Student: The target is a MerR family transcriptional regulator from Sphingomonas: MAGEDRVMDQELHGIHAVADTLGITPRTLRLYEDKGLIHPVRVGNNRAYSHRDIVRMRLILRGKRLGFTLREIQEFLDLYSSDAGNDEQMHALATRCRTRIDALNLQRQALEQTVAELEELEQTARARSVPDGAVGRPPRQPYPRAGGDPG

The starting design is a 67-residue minibinder: MSKGRRKAFKIWANILEGDLERQIQEIIEKYRSGEISLSEKIRQISNVRKEYRQQIDDAYEYFIEDN

Structure prediction before any mutation:
Amino acid sequence: MAGEDRVMDQELHGIHAVADTLGITPRTLRLYEDKGLIHPVRVGNNRAYSHRDIVRMRLILRGKRLGFTLREIQEFLDLYSSDAGNDEQMHALATRCRTRIDALNLQRQALEQTVAELEELEQTARARSVPDGAVGRPPRQPYPRAGGDPG
Amino acid sequence: MSKGRRKAFKIWANILEGDLERQIQEIIEKYRSGEISLSEKIRQISNVRKEYRQQIDDAYEYFIEDN
């Protein structure tokens, strides 16, 4: 187990295979290298990506999808790739992440509340629109009685 | 394993969990509004949960394992 898995962990992949695996273009991979987000090795004239490079790219793409900038993602990931990380910087980053998490959860809760209110309104409207054998009541019942007064 | 790497994993995992909850709520809203069928709701929820598991596995591998 350890021998074969370790060899597979050291496997290198070409840019087109990696781009296909990640669902992006080779141009995007090159752009991210130019921005310093990944550091593939060169094998001849070709870029070679390790499994760890691929996993790092997945984290980068996920962070971007979550609304973080590439700079924020790079800062977060680079702090944890070395023991030189600053505890104060780590705390500041955790605070920013907590703030984003709280904002997302608040958004979710507001949507849930709105949906519940609309469902309640829908149920009320449906009850009023189904007069027989359901929930609603006929809106009109008695005929007005003419008072018979001249009037 | 460094204290910082465990903390990074926990931070990232919390972010991923919050996003999963948001995605599931969006799918539920689409079903409630009639945009998608019940079977499509079930399929989409299954897909986002599968993606979430992959994202947690990637984060664990990146931050926790010695690679």

How does it sit?

Tutor: Its first helix lays Ile11, Trp12 and Ile15 against a hydrophobic target patch that includes Leu59, Phe68 and Phe76. On its second helix, Tyr62 and Phe63 meet target Leu59 and Leu77, while acidic side chains pair with target Arg58 and Arg62. All structures and shifts in binding here are computed predictions, unconfirmed by experiment.

Student: What does A8S+R22Y+A59V do to the binder? Ala8 rests on target Phe76 and Tyr80, Ala59 grazes target Leu59, and Arg22 has no steady partner.

Tutor: This mutant is expected to be a far weaker binder, so the start remains the working design. No reliable placement emerges. A hydroxyl may suit the aromatic patch poorly, but any of the edits could be responsible.

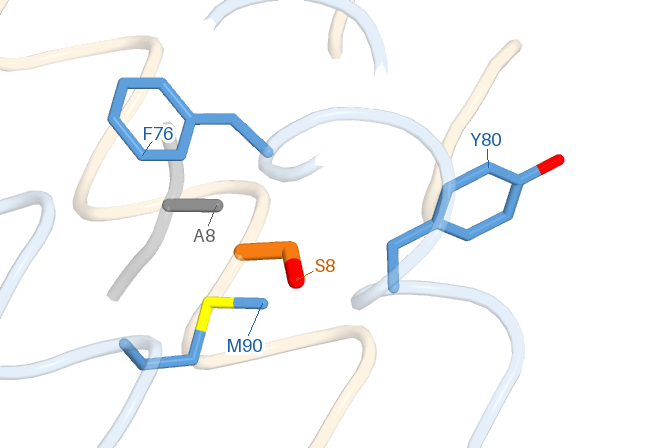
A8S is shown with target Phe76, Tyr80 and Met90, with the old side chain gray, the new one orange and target residues blue. These views use one predicted model apiece and draw its polar contacts as dashes; the discussion ignores those that don't recur across predictions.

Student: And I15L+E21Q+Q25L+R32F? Only Ile15 has steady partners, target Leu66, Phe68 and Cys97.

Tutor: It scores above the start and becomes the working design. Leu15 meets target Phe68, Arg100 and Ile101, while Gln21, Leu25, Phe32 and the unchanged Ile28 line the target helix from Arg108 to Glu119. The longer, largely hydrophobic interface probably helps.

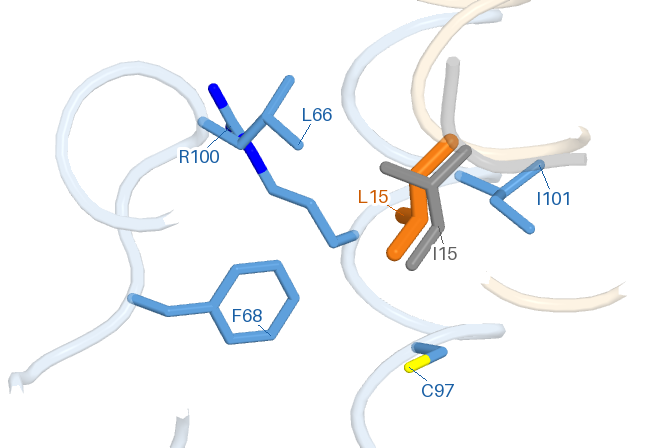
I15L is shown with target Leu66, Phe68, Cys97, Arg100 and Ile101.

Student: What about R5F+F32W+Y62D? Arg5 touches target Tyr80, Phe32 covers target Val115 and Leu118, and Tyr62 lies on target Val55 and Leu59, hydrogen-bonding to Arg56 there.

Tutor: It is computed to be strongly unfavorable, with no dependable pose. Aspartate cannot reproduce the packing of a tyrosine ring, which is one plausible cause.

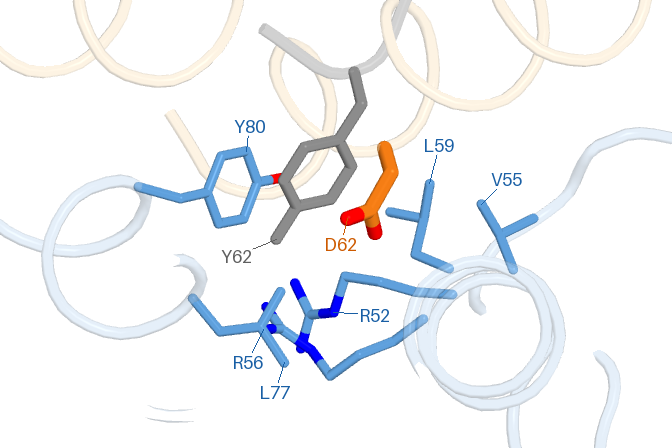
Y62D appears with target Arg52, Val55, Arg56 and Leu59.

Student: How does D19N+A59S+E61M fare? Asp19 touches target Leu66, Ala59 skims target Leu59, and Glu61 hydrogen-bonds to target His51.

Tutor: It scores far below the working design and cannot be placed with confidence. Removing two acids may weaken attraction to this arginine-rich surface.

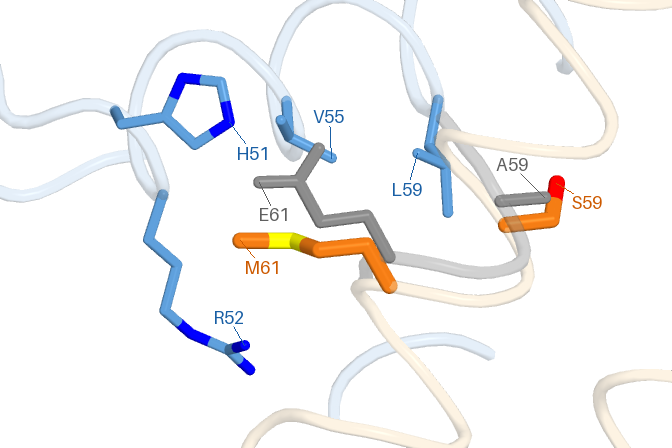
E61M and A59S appear with target His51, Arg52, Val55 and Leu59.

Student: And N14K+D19E+L25R? Asn14 brushes target Ile101, Asp19 meets target Leu66, and Leu25 lies on target Arg108, Leu111 and Glu112.

Tutor: It is predicted to be strongly deleterious. Glu19 keeps its partner, but Lys14 sits near target Arg98, and Arg25 only grazes target Val115. Charge repulsion and lost packing are likely contributors.

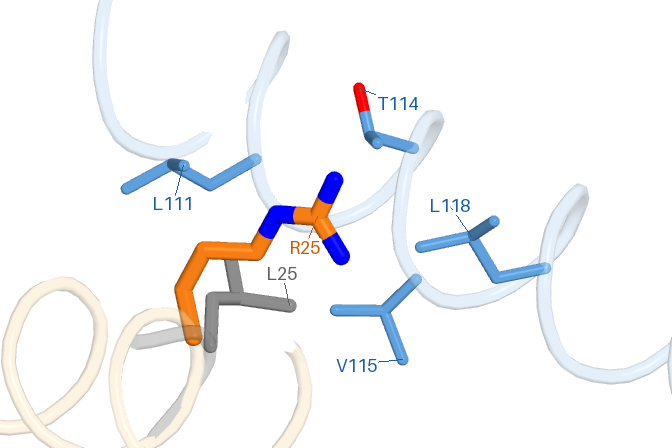
L25R is shown near target Leu111 and Val115, with the old binder laid onto the new pose.

Student: What of L25T+E51H+E61K? Leu25 has those same partners, Glu51 grazes target Arg62, and Glu61 bonds to target His51.

Tutor: It underperforms badly in silico. The binder shifts, Thr25 keeps only target Leu111, and neither replacement on the second helix finds a steady partner. Thinner packing and the lost hydrogen bond may both matter.

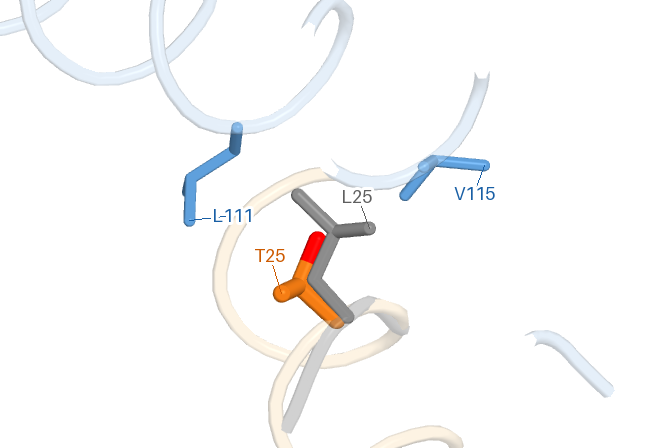
L25T is shown near target Leu111 and Val115, with the old binder superimposed on the new pose.

Student: And L16I+L25Q+E61K? Leu16 leans on target Arg62, with Leu25 and Glu61 placed as before.

Tutor: This is expected to be a much weaker binder. Its placement is too uncertain for contacts to explain why.

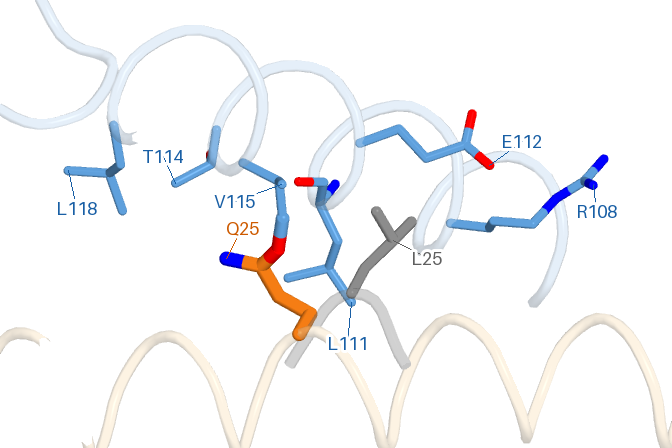
L25Q appears with target Arg108, Leu111, Glu112 and Val115.

Student: What happens with G4N+N14E+L38K? Gly4 skims target Tyr80, Asn14 brushes target Ile101, and Leu38 has no steady contact.

Tutor: The mutant is computed to be favorable and becomes the working design. Asn4 rests on target Tyr80 and Met90, and Glu14 meets target Ile101 and forms a salt bridge with target Arg98. Lys38 stays unengaged. An acid plausibly suits the spot where lysine faced a like charge, though its effect is not isolated.

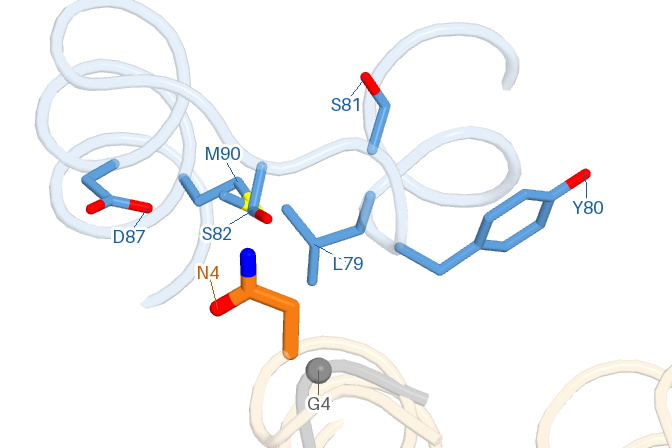
G4N appears with target Tyr80, Ser81 and Met90.

Student: And L15A+L25N? Leu15 nestles among target Phe68, Cys97, Arg100 and Ile101, and Leu25 still covers target Arg108, Leu111 and Glu112.

Tutor: It scores far below the working design. Ala15 makes only glancing contacts, and Asn25 retains just target Leu111. The new side chains probably leave hydrophobic surface poorly covered.

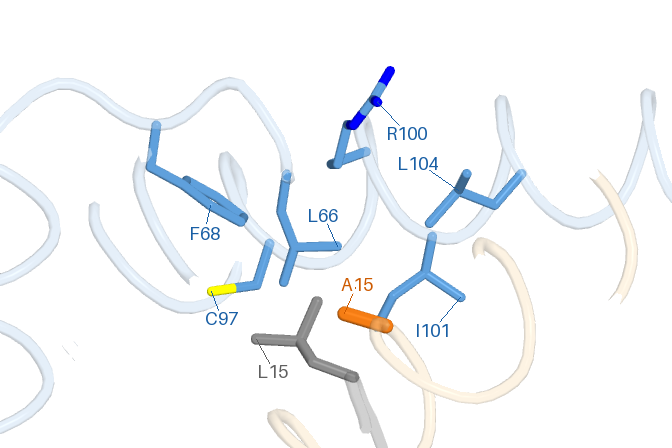
L15A is shown with target Leu66, Phe68, Ile101 and Leu104.

Student: How about N4H+F32G+D58G+A59L? Asn4 touches target Tyr80 and Met90, Phe32 meets target Glu119, Asp58 pairs with target Arg58, and Ala59 grazes target Leu59.

Tutor: It is predicted to be highly deleterious. Binder Leu59 now presses on target Leu59, but His4 keeps only target Tyr80, and the glycines give up packing and a salt bridge. Glycine may also destabilize both helices.

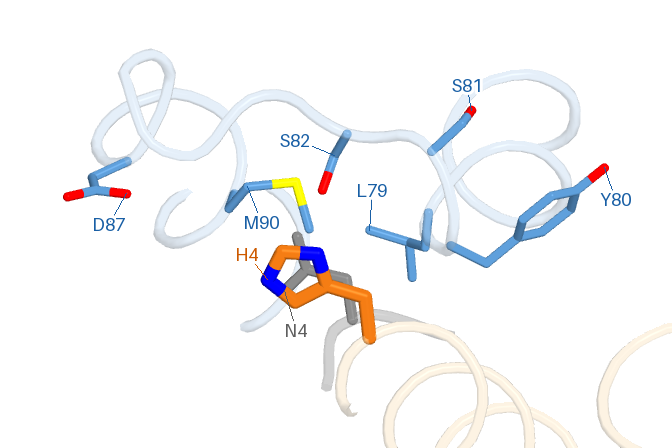
N4H is shown with target Tyr80, Ser81 and Met90.

Student: And L15K+F32L? Leu15 sits by target Phe68 and Ile101, and Phe32 by target Glu119.

Tutor: It underperforms by a wide margin in silico, without a trustworthy pose. Burying lysine's charge in a largely hydrophobic site is a likely cost.

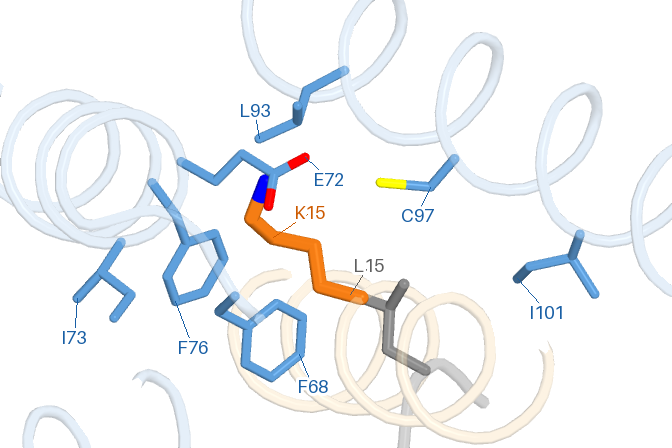
L15K appears with target Phe68, Phe76, Cys97 and Ile101.

Student: What about E14D+D19V+L25I? Glu14 pairs with target Arg98, Asp19 now pairs with target Arg62, and Leu25 lies around target Leu111.

Tutor: It is computed to be very unfavorable. Asp14 keeps its salt bridge, Val19 cannot form one, and Ile25 reaches toward target Leu104 and Gln107 as the binder shifts. The lost charge pair or the altered fit may be responsible.

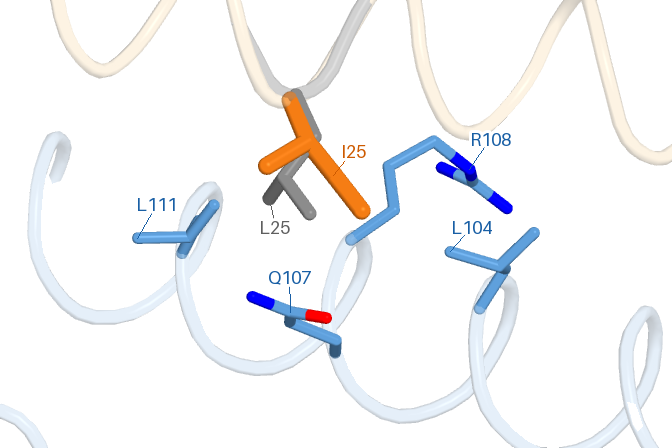
L25I is shown with target Leu104, Gln107, Arg108 and Leu111, with the old binder overlaid on the new pose.

Student: And I11L+E61Y? Ile11 touches target Phe76 and Cys97, and Glu61 bonds to target His51.

Tutor: This is expected to be a stronger binder, and both edits carry forward. Leu11 adds target Ala94, while Tyr61 trades the hydrogen bond for packing against target His51, Arg52 and Val55. Broader contact at either site could explain the gain.

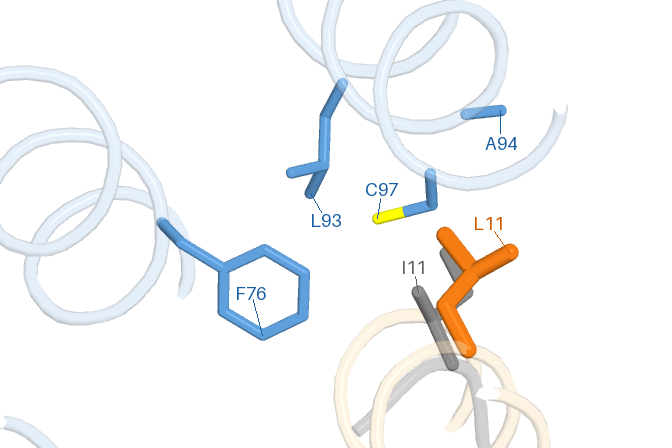
I11L appears with target Phe76, Leu93, Ala94 and Cys97.

Student: What does A8G+G18L+Y61E do? Ala8 touches target Phe76, Gly18 skims target Leu104, and Tyr61 has the packing you just described.

Tutor: It outperforms the working design in silico and replaces it. Leu18 lies against target Ile101, Leu104 and Asn105, Gly8 makes only light contact, and Glu61 regains its hydrogen bond. Filling the space beside binder position 18 plausibly outweighs the packing lost elsewhere.

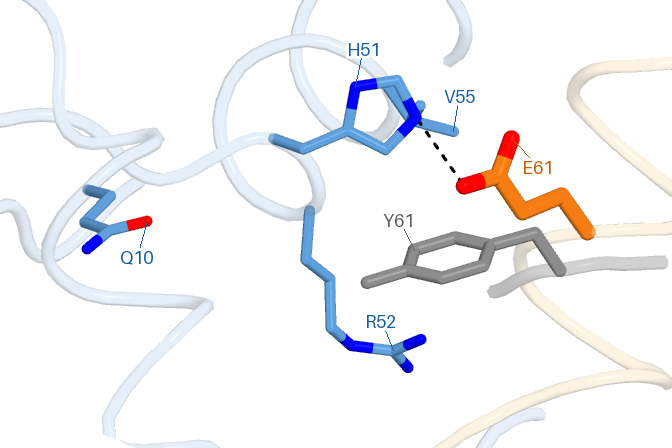
Y61E is shown with target His51, Arg52 and Val55.

Student: And R5M+L15D? Arg5 now touches target Ser81, and Leu15 meets target Phe68, Arg100 and Ile101.

Tutor: It scores far below the working design, and no convincing pose emerges. As with lysine, a charge at binder position 15 probably fits poorly, even with target Arg100 nearby.

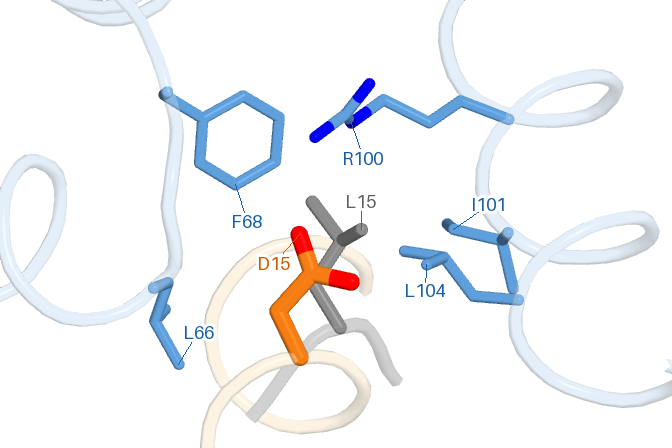
L15D appears with target Phe68, Arg100 and Ile101.

Student: How does L16N+E29W fare? Leu16 rests on target Arg62, and Glu29 on target Thr114.

Tutor: It is predicted to be about neutral, so the working design stays. Asn16 hydrogen-bonds to target Arg62, and Trp29 adds target Leu118 and the stretch from Gln141 to Tyr143. Binder Glu51 loses its salt bridge, perhaps offsetting those gains.

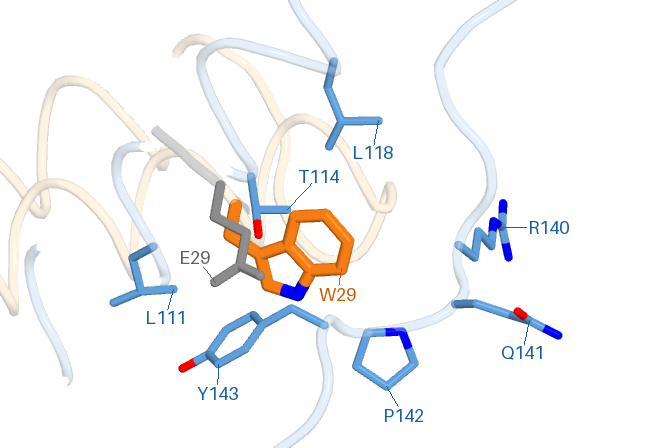
E29W is shown with target Thr114, Leu118, Gln141, Pro142 and Tyr143.

Student: And R22V+L25Q+Q55E? Arg22 grazes the target around Gln107, Leu25 spans target Arg108 to Val115, and Gln55 hydrogen-bonds to target Arg62.

Tutor: It scores roughly level with the working design and is not kept. Val22 meets target Gln107 and Arg108, Gln25 retains target Leu111 and Glu112, and Glu55 pairs with target Arg62 and Arg65. Glutamine is therefore tolerated at position 25 here, possibly because the other edits compensate.

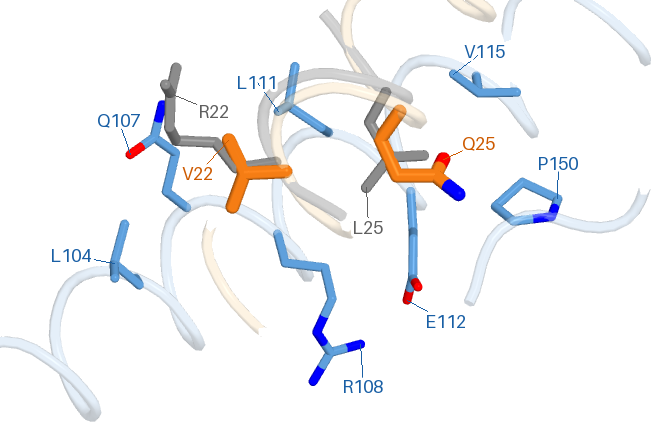
L25Q and R22V appear with target Gln107, Arg108, Leu111 and Glu112.

Student: What about L11K+L18I+E51L? Leu11 touches target Phe76 and Tyr80, Leu18 covers target Ile101, Leu104 and Asn105, and Glu51 pairs with target Arg62.

Tutor: It is computed to make little difference and is not carried forward. Ile18 keeps the same partners, Leu51 disengages, and Lys11 holds both aromatics while adding target Ala94 and Cys97. Lysine's long hydrocarbon stem may stand in for leucine here.

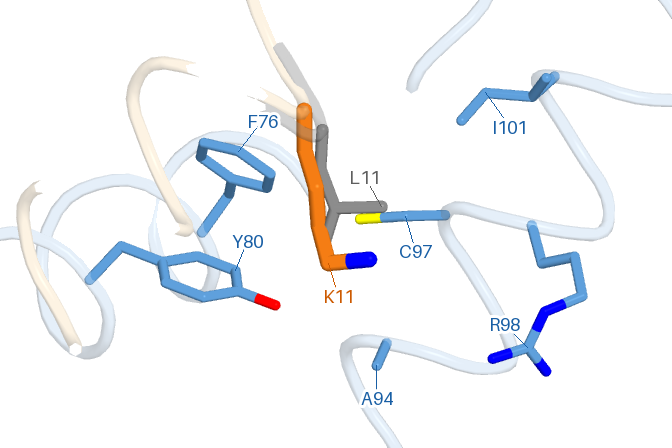
L11K is shown with target Phe76, Tyr80, Ala94 and Cys97.

Student: Which design comes out best overall?

Tutor: The one carrying G4N+A8G+I11L+N14E+I15L+G18L+E21Q+Q25L+R32F+L38K. It is expected to be a far stronger binder than the start, with a confidently predicted interface.

Its sequence is: MSKNRRKGFKLWAELLELDLQRQILEIIEKYFSGEISKSEKIRQISNVRKEYRQQIDDAYEYFIEDN

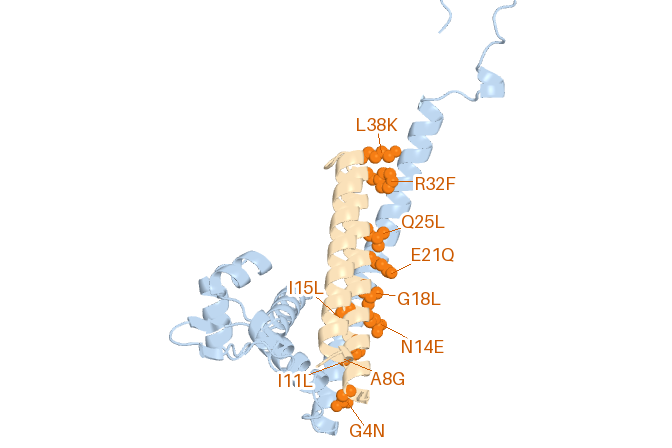
The whole final complex shows the target in pale blue and the binder in pale orange, with side chains that differ from the start as orange spheres.

Student: So what does this target want from a binder?

Tutor: The predictions favor a long hydrophobic stripe on the first helix. Binder Leu11, Trp12 and Leu15 cover the patch around target Phe68 and Phe76, and Leu18, Leu25, Ile28 and Phe32 follow the target helix from Ile101 to Glu122. On the second helix, the aromatic Tyr62 and Phe63 cover target Leu59, Leu77 and their neighbors. Around this core, acids at binder positions 14, 51 and 58 complement target Arg98, Arg62 and Arg58, though Glu51 appears replaceable. Binder position 61 accepts glutamate or tyrosine against target His51.

The predictions disfavor mutants that shrink or charge binder Leu15, put lysine near target Arg98, or strip the interface of aromatic rings and acids. Position 25 generally fares best as leucine, although glutamine can be tolerated there, as can lysine at position 11. Because the edits come in groups, each of these preferences remains an inference.